Mutating an antibody Fv against ribosomal protein bS18

The target was the bacterial small ribosomal subunit protein bS18: MPKTLKKRKQYKRFRKPSCPFRGRTELIDYKDVYRLKKFVTTRGRILAPERTGVSPRCQRKLAVEIKKARYMALLPYNELI

The starting Fv, with VH and VL each numbered sequentially, was: VH: QVQLQQSGPELVRPGASVKMSCKASGYTITSYSMHWVKQRPGQALEWIGMILPLFDETTLNQKFRGKATLNVDKSSNTAYMQLSSLTSEDSAVYYCARITRDSSYWGQGTTLTVSS VL: DIQMTQSPASLSASVGETVTITCRASENIYDYFTWYQQKQGKSPQLLVYNGNKLAEGVPSRFSGSGSGTQFSLKINSLQPEDFGGYFCQHIGGSAWTFGGGTKLEVK

In silico complex, binder last:
Amino acid sequence: MPKTLKKRKQYKRFRKPSCPFRGRTELIDYKDVYRLKKFVTTRGRILAPERTGVSPRCQRKLAVEIKKARYMALLPYNELI
Amino acid sequence: QVQLQQSGPELVRPGASVKMSCKASGYTITSYSMHWVKQRPGQALEWIGMILPLFDETTLNQKFRGKATLNVDKSSNTAYMQLSSLTSEDSAVYYCARITRDSSYWGQGTTLTVSS
Amino acid sequence: DIQMTQSPASLSASVGETVTITCRASENIYDYFTWYQQKQGKSPQLLVYNGNKLAEGVPSRFSGSGSGTQFSLKINSLQPEDFGGYFCQHIGGSAWTFGGGTKLEVK
Repeated sequence: MPKTLKKRKQYKRFRKPSCPFRGRTELIDYKDVYRLKKFVTTRGRILAPERTGVSPRCQRKLAVEIKKARYMALLPYNELI
Repeated sequence: QVQLQQSGPELVRPGASVKMSCKASGYTITSYSMHWVKQRPGQALEWIGMILPLFDETTLNQKFRGKATLNVDKSSNTAYMQLSSLTSEDSAVYYCARITRDSSYWGQGTTLTVSS
Repeated sequence: DIQMTQSPASLSASVGETVTITCRASENIYDYFTWYQQKQGKSPQLLVYNGNKLAEGVPSRFSGSGSGTQFSLKINSLQPEDFGGYFCQHIGGSAWTFGGGTKLEVK
């Protein structure tokens, strides 16, 4: 049991998706709120790049555009309650 | 209490430019976007564009590119819109508005009349 | 840009009647949708946001429904103060497009 469970966990843990923007920062725009919603949780937290596969360059742009969308009240801020 | 106070009516000749103002009170203008809206008598609202003062970023409806210019003076807490190359089609009431997903605050409107 | 088709353009009804106004978006806008009321000579006022949530102070006889591309505003038991203009708006995108409006008039 313990050996088999560890193997299955390790076998599955390395399936990181490829960058959904293919490294193209111009595809990331706060005006496209429906696309941006896919990168925040229902409580408003920005998903980690380890979950989404977003490249480092695109992750920086994504954070900026989400900040604009939050400013517009189109996306929520991170909610603690 | 949030209020948007717009400048008074304008009567101008065709071909001229006009600059109208929208003074915000009850909040700091850089904290929200500002929208501009056109309404001709008895007609629908038409979205002109928005400015995001915190980011110094403007987005215009394609119909108004080259017609409208949006600015904000942070020190006076005032948004501005300039309309250029005026024609009779530009005669309307113009609103400034602070619009978010779940709130809106509108100015009282500025009437622009373009006549020979 | 997203197009917002609002209908009817005008509507006559009596006090106490129930009316429905509709707005169709040219593509999926989820719940990024707002209804406004505009009295003659006045600025628009928020009625419904997120497609179905009443703004503060709006009477419960107003209700919004729909999501995606089809949205409705229902006014139950019309009161004299309900006559006037109604507009929908898409919230977001490259153009924050308004519908063409509905004039609600007393019969």

All structures and binding outcomes here were predicted from computer models of the Fv with its target, and none was measured.

Trial 1 made the mutation VH F55→Y in CDR-H2, and the predicted effect was neutral. The phenylalanine had rested against target K67, K68 and Y71, while the tyrosine kept K68 and Y71 but not K67. Its added hydroxyl found no hydrogen-bonding partner on the target, which suggested that the ring shared by both residues was the useful part. The starting Fv remained the parent sequence.

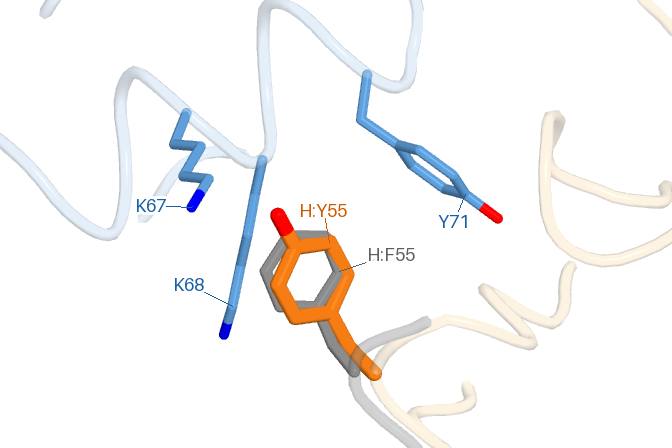
VH F55→Y beside target K67, K68 and Y71, with the old side chain in gray, the new one in orange and target residues in blue. Dashes in these pictures mark polar contacts in a single prediction; the text follows the consensus of the predictions, so the two can differ.

Trial 2 paired VH S33→G in CDR-H1 with VH R101→L in CDR-H3, and the prediction hardly moved. Leucine removed a positive charge that had sat close to target K37, though it only grazed target A73 and L74. Glycine reduced the serine's packing against target M72 to a faint touch on Y71 and M72, and VH M50 lost its contact with M72 too. Relief of repulsion may have been offset by poorer packing, or both mutations may have mattered little. Neither was kept.

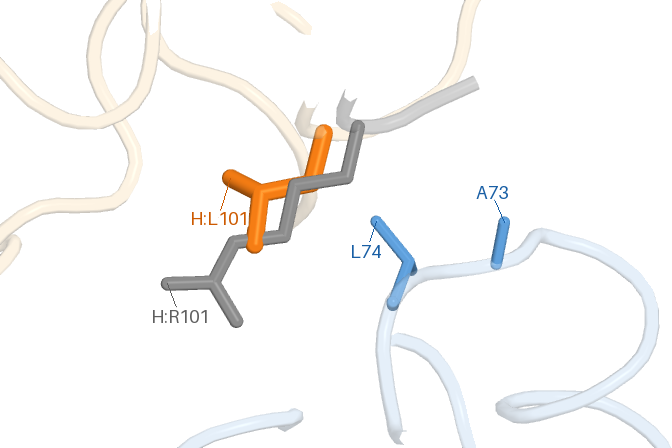
VH R101→L with target A73 and L74.

Trial 3 combined VH Y32→I, VH F55→Y and VH S104→A, for a strongly positive predicted effect. VH residue 32, in CDR-H1, hydrogen-bonded to target Y71 through its backbone both before and after. VH Y55 again lay against target K68 and Y71, and VH residue 104, in CDR-H3, had no lasting contact with the target in either form. Elsewhere, hydrogen bonds appeared from the VH L54 backbone to target Y71 and from VH E57 to target Y30, while VH M50 lost contact with that Y30.

Since F55→Y alone had been neutral, the gain probably required at least one of the other mutations, perhaps through a change in how the loops sat. This variant became the parent sequence.

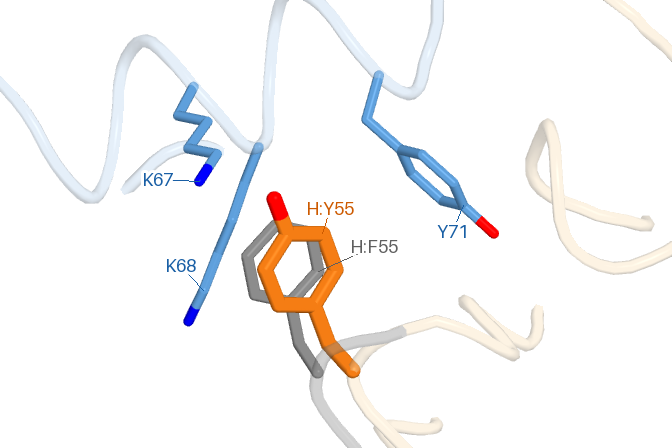
VH F55→Y shown with target K67, K68 and Y71.

Trial 4 introduced VH L52→M and VH Y55→D, both in CDR-H2. The predicted effect was strongly negative. VH L52 had nestled among target Y30, Y71 and M72, with VH Y55 covering target K68 and Y71. The variant could not be placed reliably on the target, so its contacts were unknown. An aspartate near lysines might look attractive, but it gave up the aromatic surface, while methionine replaced a branched side chain with a more flexible one. Either could have been responsible, and both were dropped.

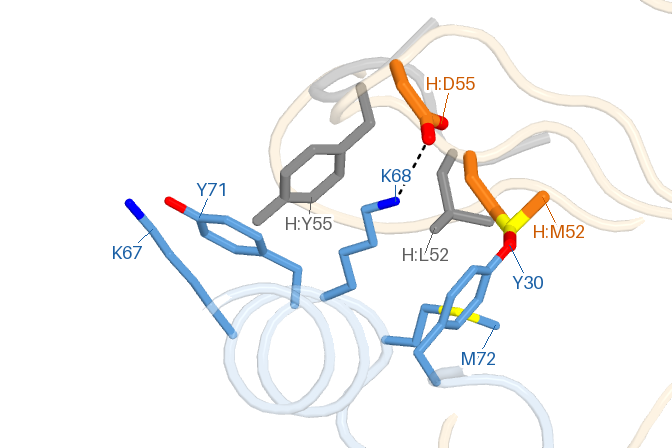
VH L52→M and Y55→D with target Y30, K67, K68, Y71 and M72.

In trial 5, VH E57→Y, VL Y30→F and VL Y32→L together had a large negative predicted effect. In the parent sequence, VH E57 in CDR-H2 formed a salt bridge with target K68 and a hydrogen bond with target Y30. In CDR-L1, VL Y30 leaned on target Y34, and VL Y32 contacted target V33, Y34 and L74 while hydrogen-bonding to the L74 backbone. No trustworthy complex emerged for the variant. Removing the acid and the well-connected VL Y32 were both plausible causes, but the mutations could not be separated. The parent sequence was retained.

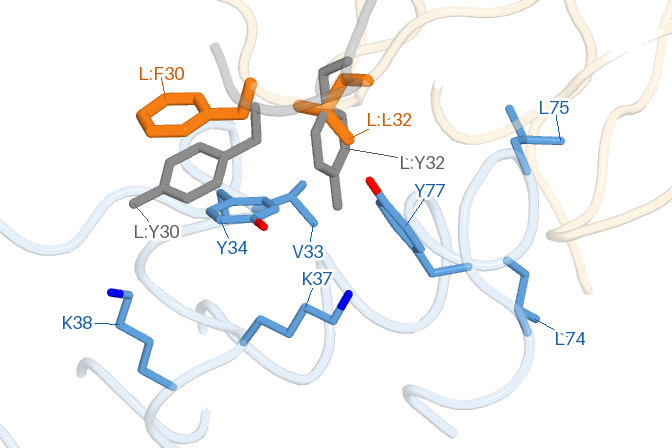
VL Y30→F and Y32→L with nearby target residues, including V33, Y34, K37 and L74.

Trial 6 changed only VH R101→K in CDR-H3, and the predicted effect was positive. In the parent sequence, the arginine touched target L74 but brought its charge close to target K37. Lysine kept the L74 contact without that close approach, and VL Y30 gained a contact with K37. As lysine is also positive, the benefit probably came from the shape of the side chain and where it put its charge. Leucine had removed the repulsion in trial 2 without a net gain, but it scarcely reached L74 and came with another mutation. VH K101 was carried forward.

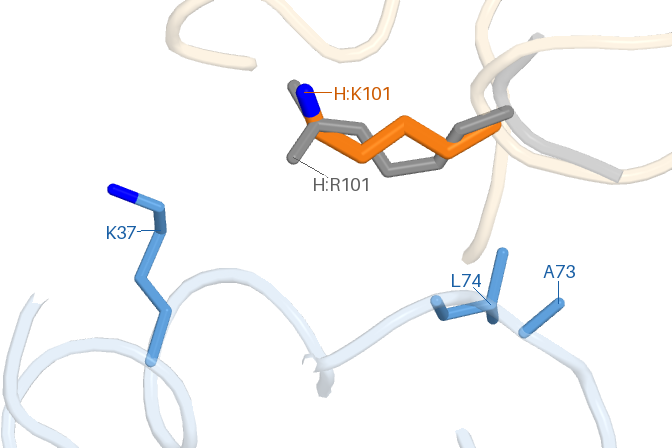
VH R101→K with target K37, A73 and L74.

Trial 7 tested VH Y55→W, whose predicted effect was strongly negative. Tryptophan kept the tyrosine's contacts with target K68 and Y71 and added K67, while VL Y30 lost its contact with target K37. These changes did not readily explain so large a drop, especially as phenylalanine had also reached K67. The bulkier indole may have fitted poorly where a single ring sat comfortably. Tyrosine stayed.

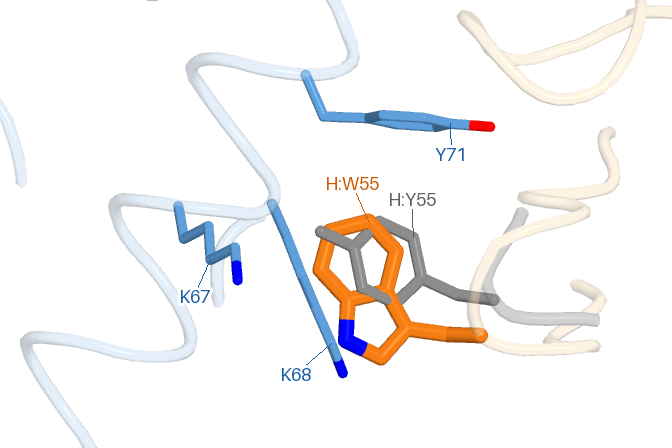
VH Y55→W next to target K67, K68 and Y71.

Trial 8 brought VH L52→N and VH P53→Y into CDR-H2, with a sharply negative predicted effect. The leucine had contacted target Y30, Y71 and M72, and the proline had just brushed Y71. The variant's placement was too uncertain to read contacts from. Asparagine put a polar amide at a hydrophobic contact, and replacing proline with a large residue could have reshaped the loop, so either might have done the damage. The parent sequence was unchanged.

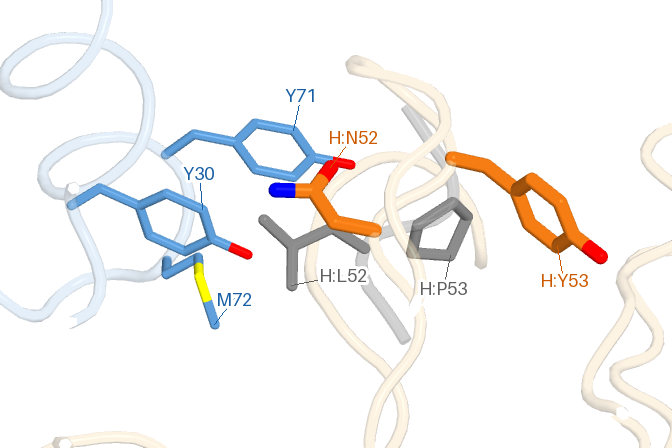
VH L52→N and P53→Y with target Y30, Y71 and M72.

In trial 9, the predicted effect of VH S31→H in CDR-H1 was negative. Serine and histidine both made only glancing contact with target Y71, so the larger side chain added no useful packing. The contacts did not explain the decline, and the serine was kept.

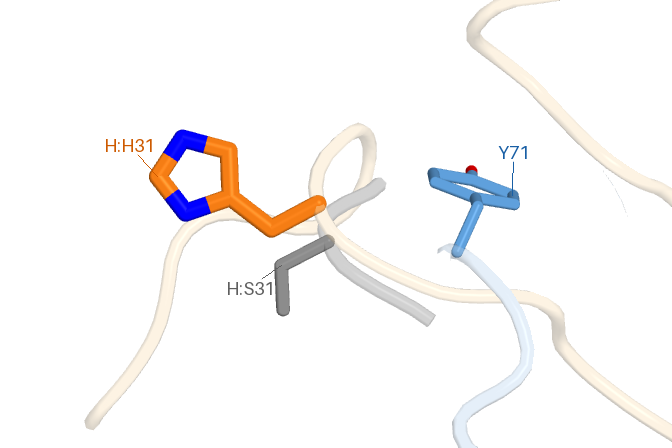
VH S31→H near target Y71.

Trial 10 made three CDR-H2 mutations, VH L52→V, P53→E and Y55→R, and the predicted effect was strongly negative. All three original residues had bordered target Y71, the proline only lightly, with the leucine also reaching target Y30 and M72 and the tyrosine reaching target K68. Modeling gave no dependable arrangement for the variant. Valine may have been too short, glutamate may have disturbed the loop, and arginine could have been repelled by target K67 and K68. None was adopted.

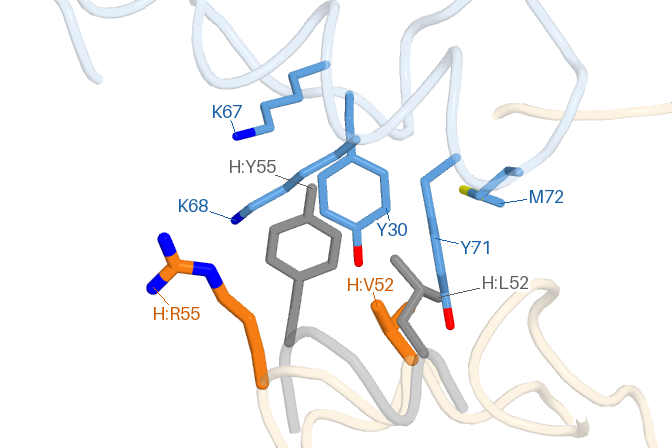
VH L52→V and Y55→R, with the variant overlaid on the earlier design's pose, beside target Y30, K67, K68, Y71 and M72.

Trial 11 combined VH I32→F and VH S33→E in CDR-H1, giving a large negative predicted effect. The isoleucine's backbone had hydrogen-bonded to target Y71, and the serine had sat at the edge of target Y71 and M72. The new contacts could not be established because the complex was uncertain. An aromatic residue at VH position 32 had been compatible with the starting interface, which cast some suspicion on a glutamate crowding a nonpolar patch. However, phenylalanine might also have undone the gain from trial 3. Both mutations were discarded.

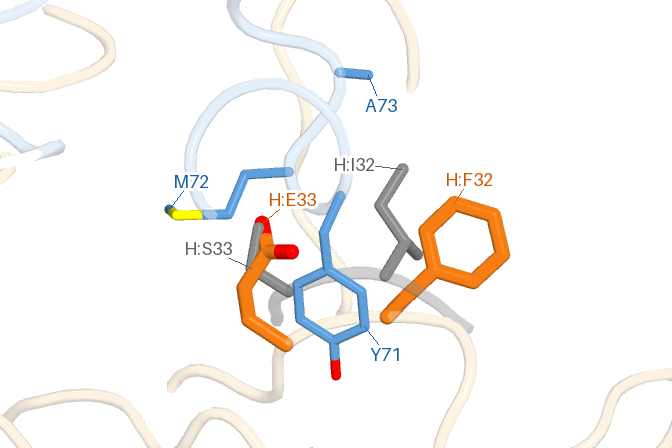
VH I32→F and S33→E with target Y71, M72 and A73.

Trial 12 paired VH T30→F in CDR-H1 with VL A95→P in CDR-L3. The predicted effect was positive. VH residue 30 kept its backbone hydrogen bond to target Y71, and VL residue 95 made no persistent target contact before or after, so the differences lay elsewhere. VH S33 settled against target M72, VH K101 formed a backbone-to-backbone hydrogen bond with target A73, and VL H90 gained packing against target Y34. In exchange, the backbone hydrogen bonds from VL I91 to target Y34 and from VL G93 to target K31 disappeared, as did the contact between VL W96 and target L74.

Proline might have constrained CDR-L3 and shifted the fit, but neither mutation was tested alone. Both entered the parent sequence.

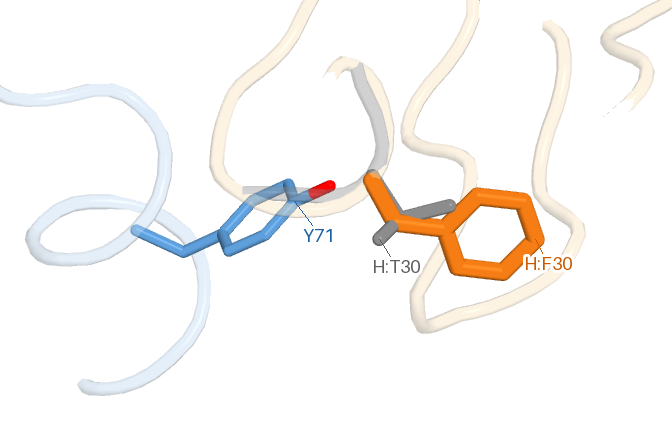
VH T30→F beside target Y71.

Trial 13, VH T100→Q in CDR-H3, had essentially no predicted effect. Threonine and glutamine both rested against target A73, and the longer amide side chain picked up nothing new. The position seemed to tolerate either polar residue, and the parent sequence kept its threonine.

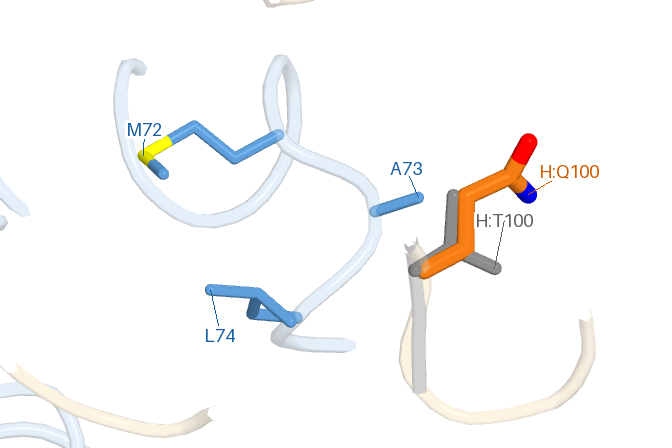
VH T100→Q with target M72, A73 and L74.

Trial 14 made VH F30→S, VH T59→S and VL I91→F, and the predicted effect came out negative. VH S30 preserved the backbone bond to target Y71, and VH S59 in CDR-H2 still contacted target K31. In CDR-L3, VL F91 pressed against target L74, where the isoleucine had only skimmed Y34 and L74. However, both VH S33 and VL W96 lost their packing against target M72, which may have outweighed the new contact. No single mutation could be blamed, and none was carried forward.

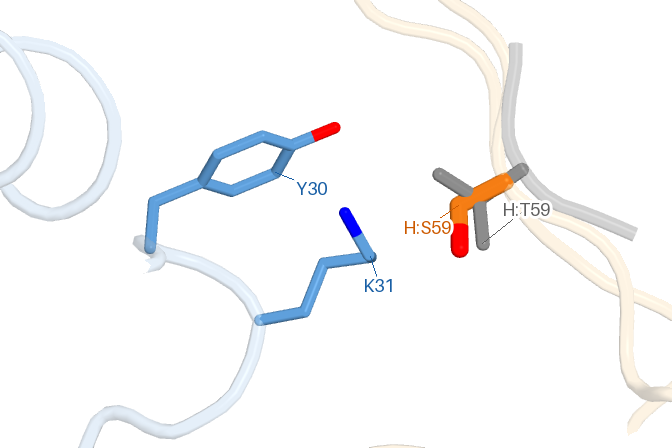
VH T59→S with target Y30 and K31.

Trial 15 combined VH M50→L, VL Y30→R and VL G93→D, with a strongly negative predicted effect. VH M50 in CDR-H2 had contacted target K31 and M72, VL Y30 had lain against target Y34 and K37, and VL G93 in CDR-L3 had lightly touched target K31 and Y34. The variant had no reliable modeled position. Possible causes included arginine repelling target K37, leucine fitting differently from methionine, and aspartate restricting a loop that relied on glycine. The parent sequence stood.

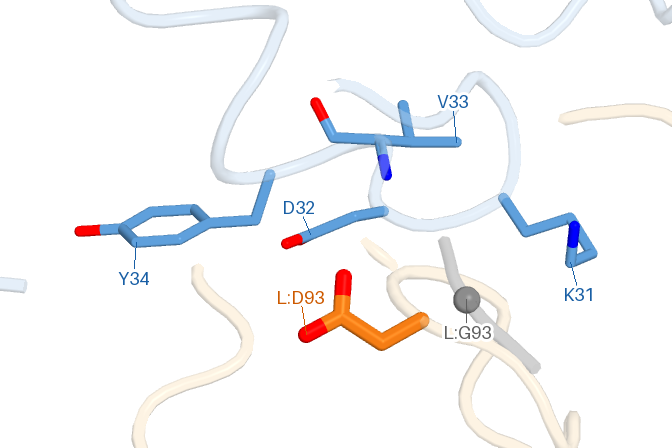
VL G93→D with target K31, D32, V33 and Y34.

The best design overall was the one from trial 12, carrying VH T30→F, Y32→I, F55→Y, R101→K and S104→A, plus VL A95→P. Their combined predicted effect relative to the start was strongly positive, and the interface was modeled with confidence.

Its sequence was: VH: QVQLQQSGPELVRPGASVKMSCKASGYTIFSISMHWVKQRPGQALEWIGMILPLYDETTLNQKFRGKATLNVDKSSNTAYMQLSSLTSEDSAVYYCARITKDSAYWGQGTTLTVSS VL: DIQMTQSPASLSASVGETVTITCRASENIYDYFTWYQQKQGKSPQLLVYNGNKLAEGVPSRFSGSGSGTQFSLKINSLQPEDFGGYFCQHIGGSPWTFGGGTKLEVK

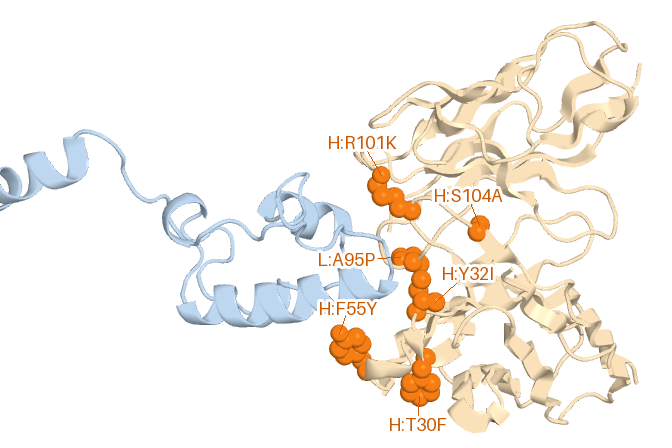
The whole final complex, with the target in pale blue, the Fv in pale orange and the side chains that differ from the start as orange spheres.

Taken together, the predictions favored a binder that surrounded target Y71 and M72 with VH and covered target Y34 and L74 with VL. On VH, that meant hydrophobic side chains at M50, L52 and L54, proline at 53, a single aromatic ring at 55, a small serine at 33 and an acid at 57 to pair with target K68. The backbones of VH residues 30, 32 and 54 supplied hydrogen bonds to target Y71, and lysine was preferred to arginine at VH 101. On VL, the favored design kept Y30, Y32 and H90 around target Y34, and W96 against target M72. Many of these preferences rested on modeled contacts and combined mutations, so they were less certain than those isolated at VH 55 and 101.

The predictions disfavored tryptophan at VH 55 and histidine at VH 31, along with combinations that replaced VH L52, put charges at VH 33, 53 or 55, or removed the CDR-L1 tyrosines. The predicted gains came from mutations that preserved this aromatic and hydrophobic core while adjusting the residues around it.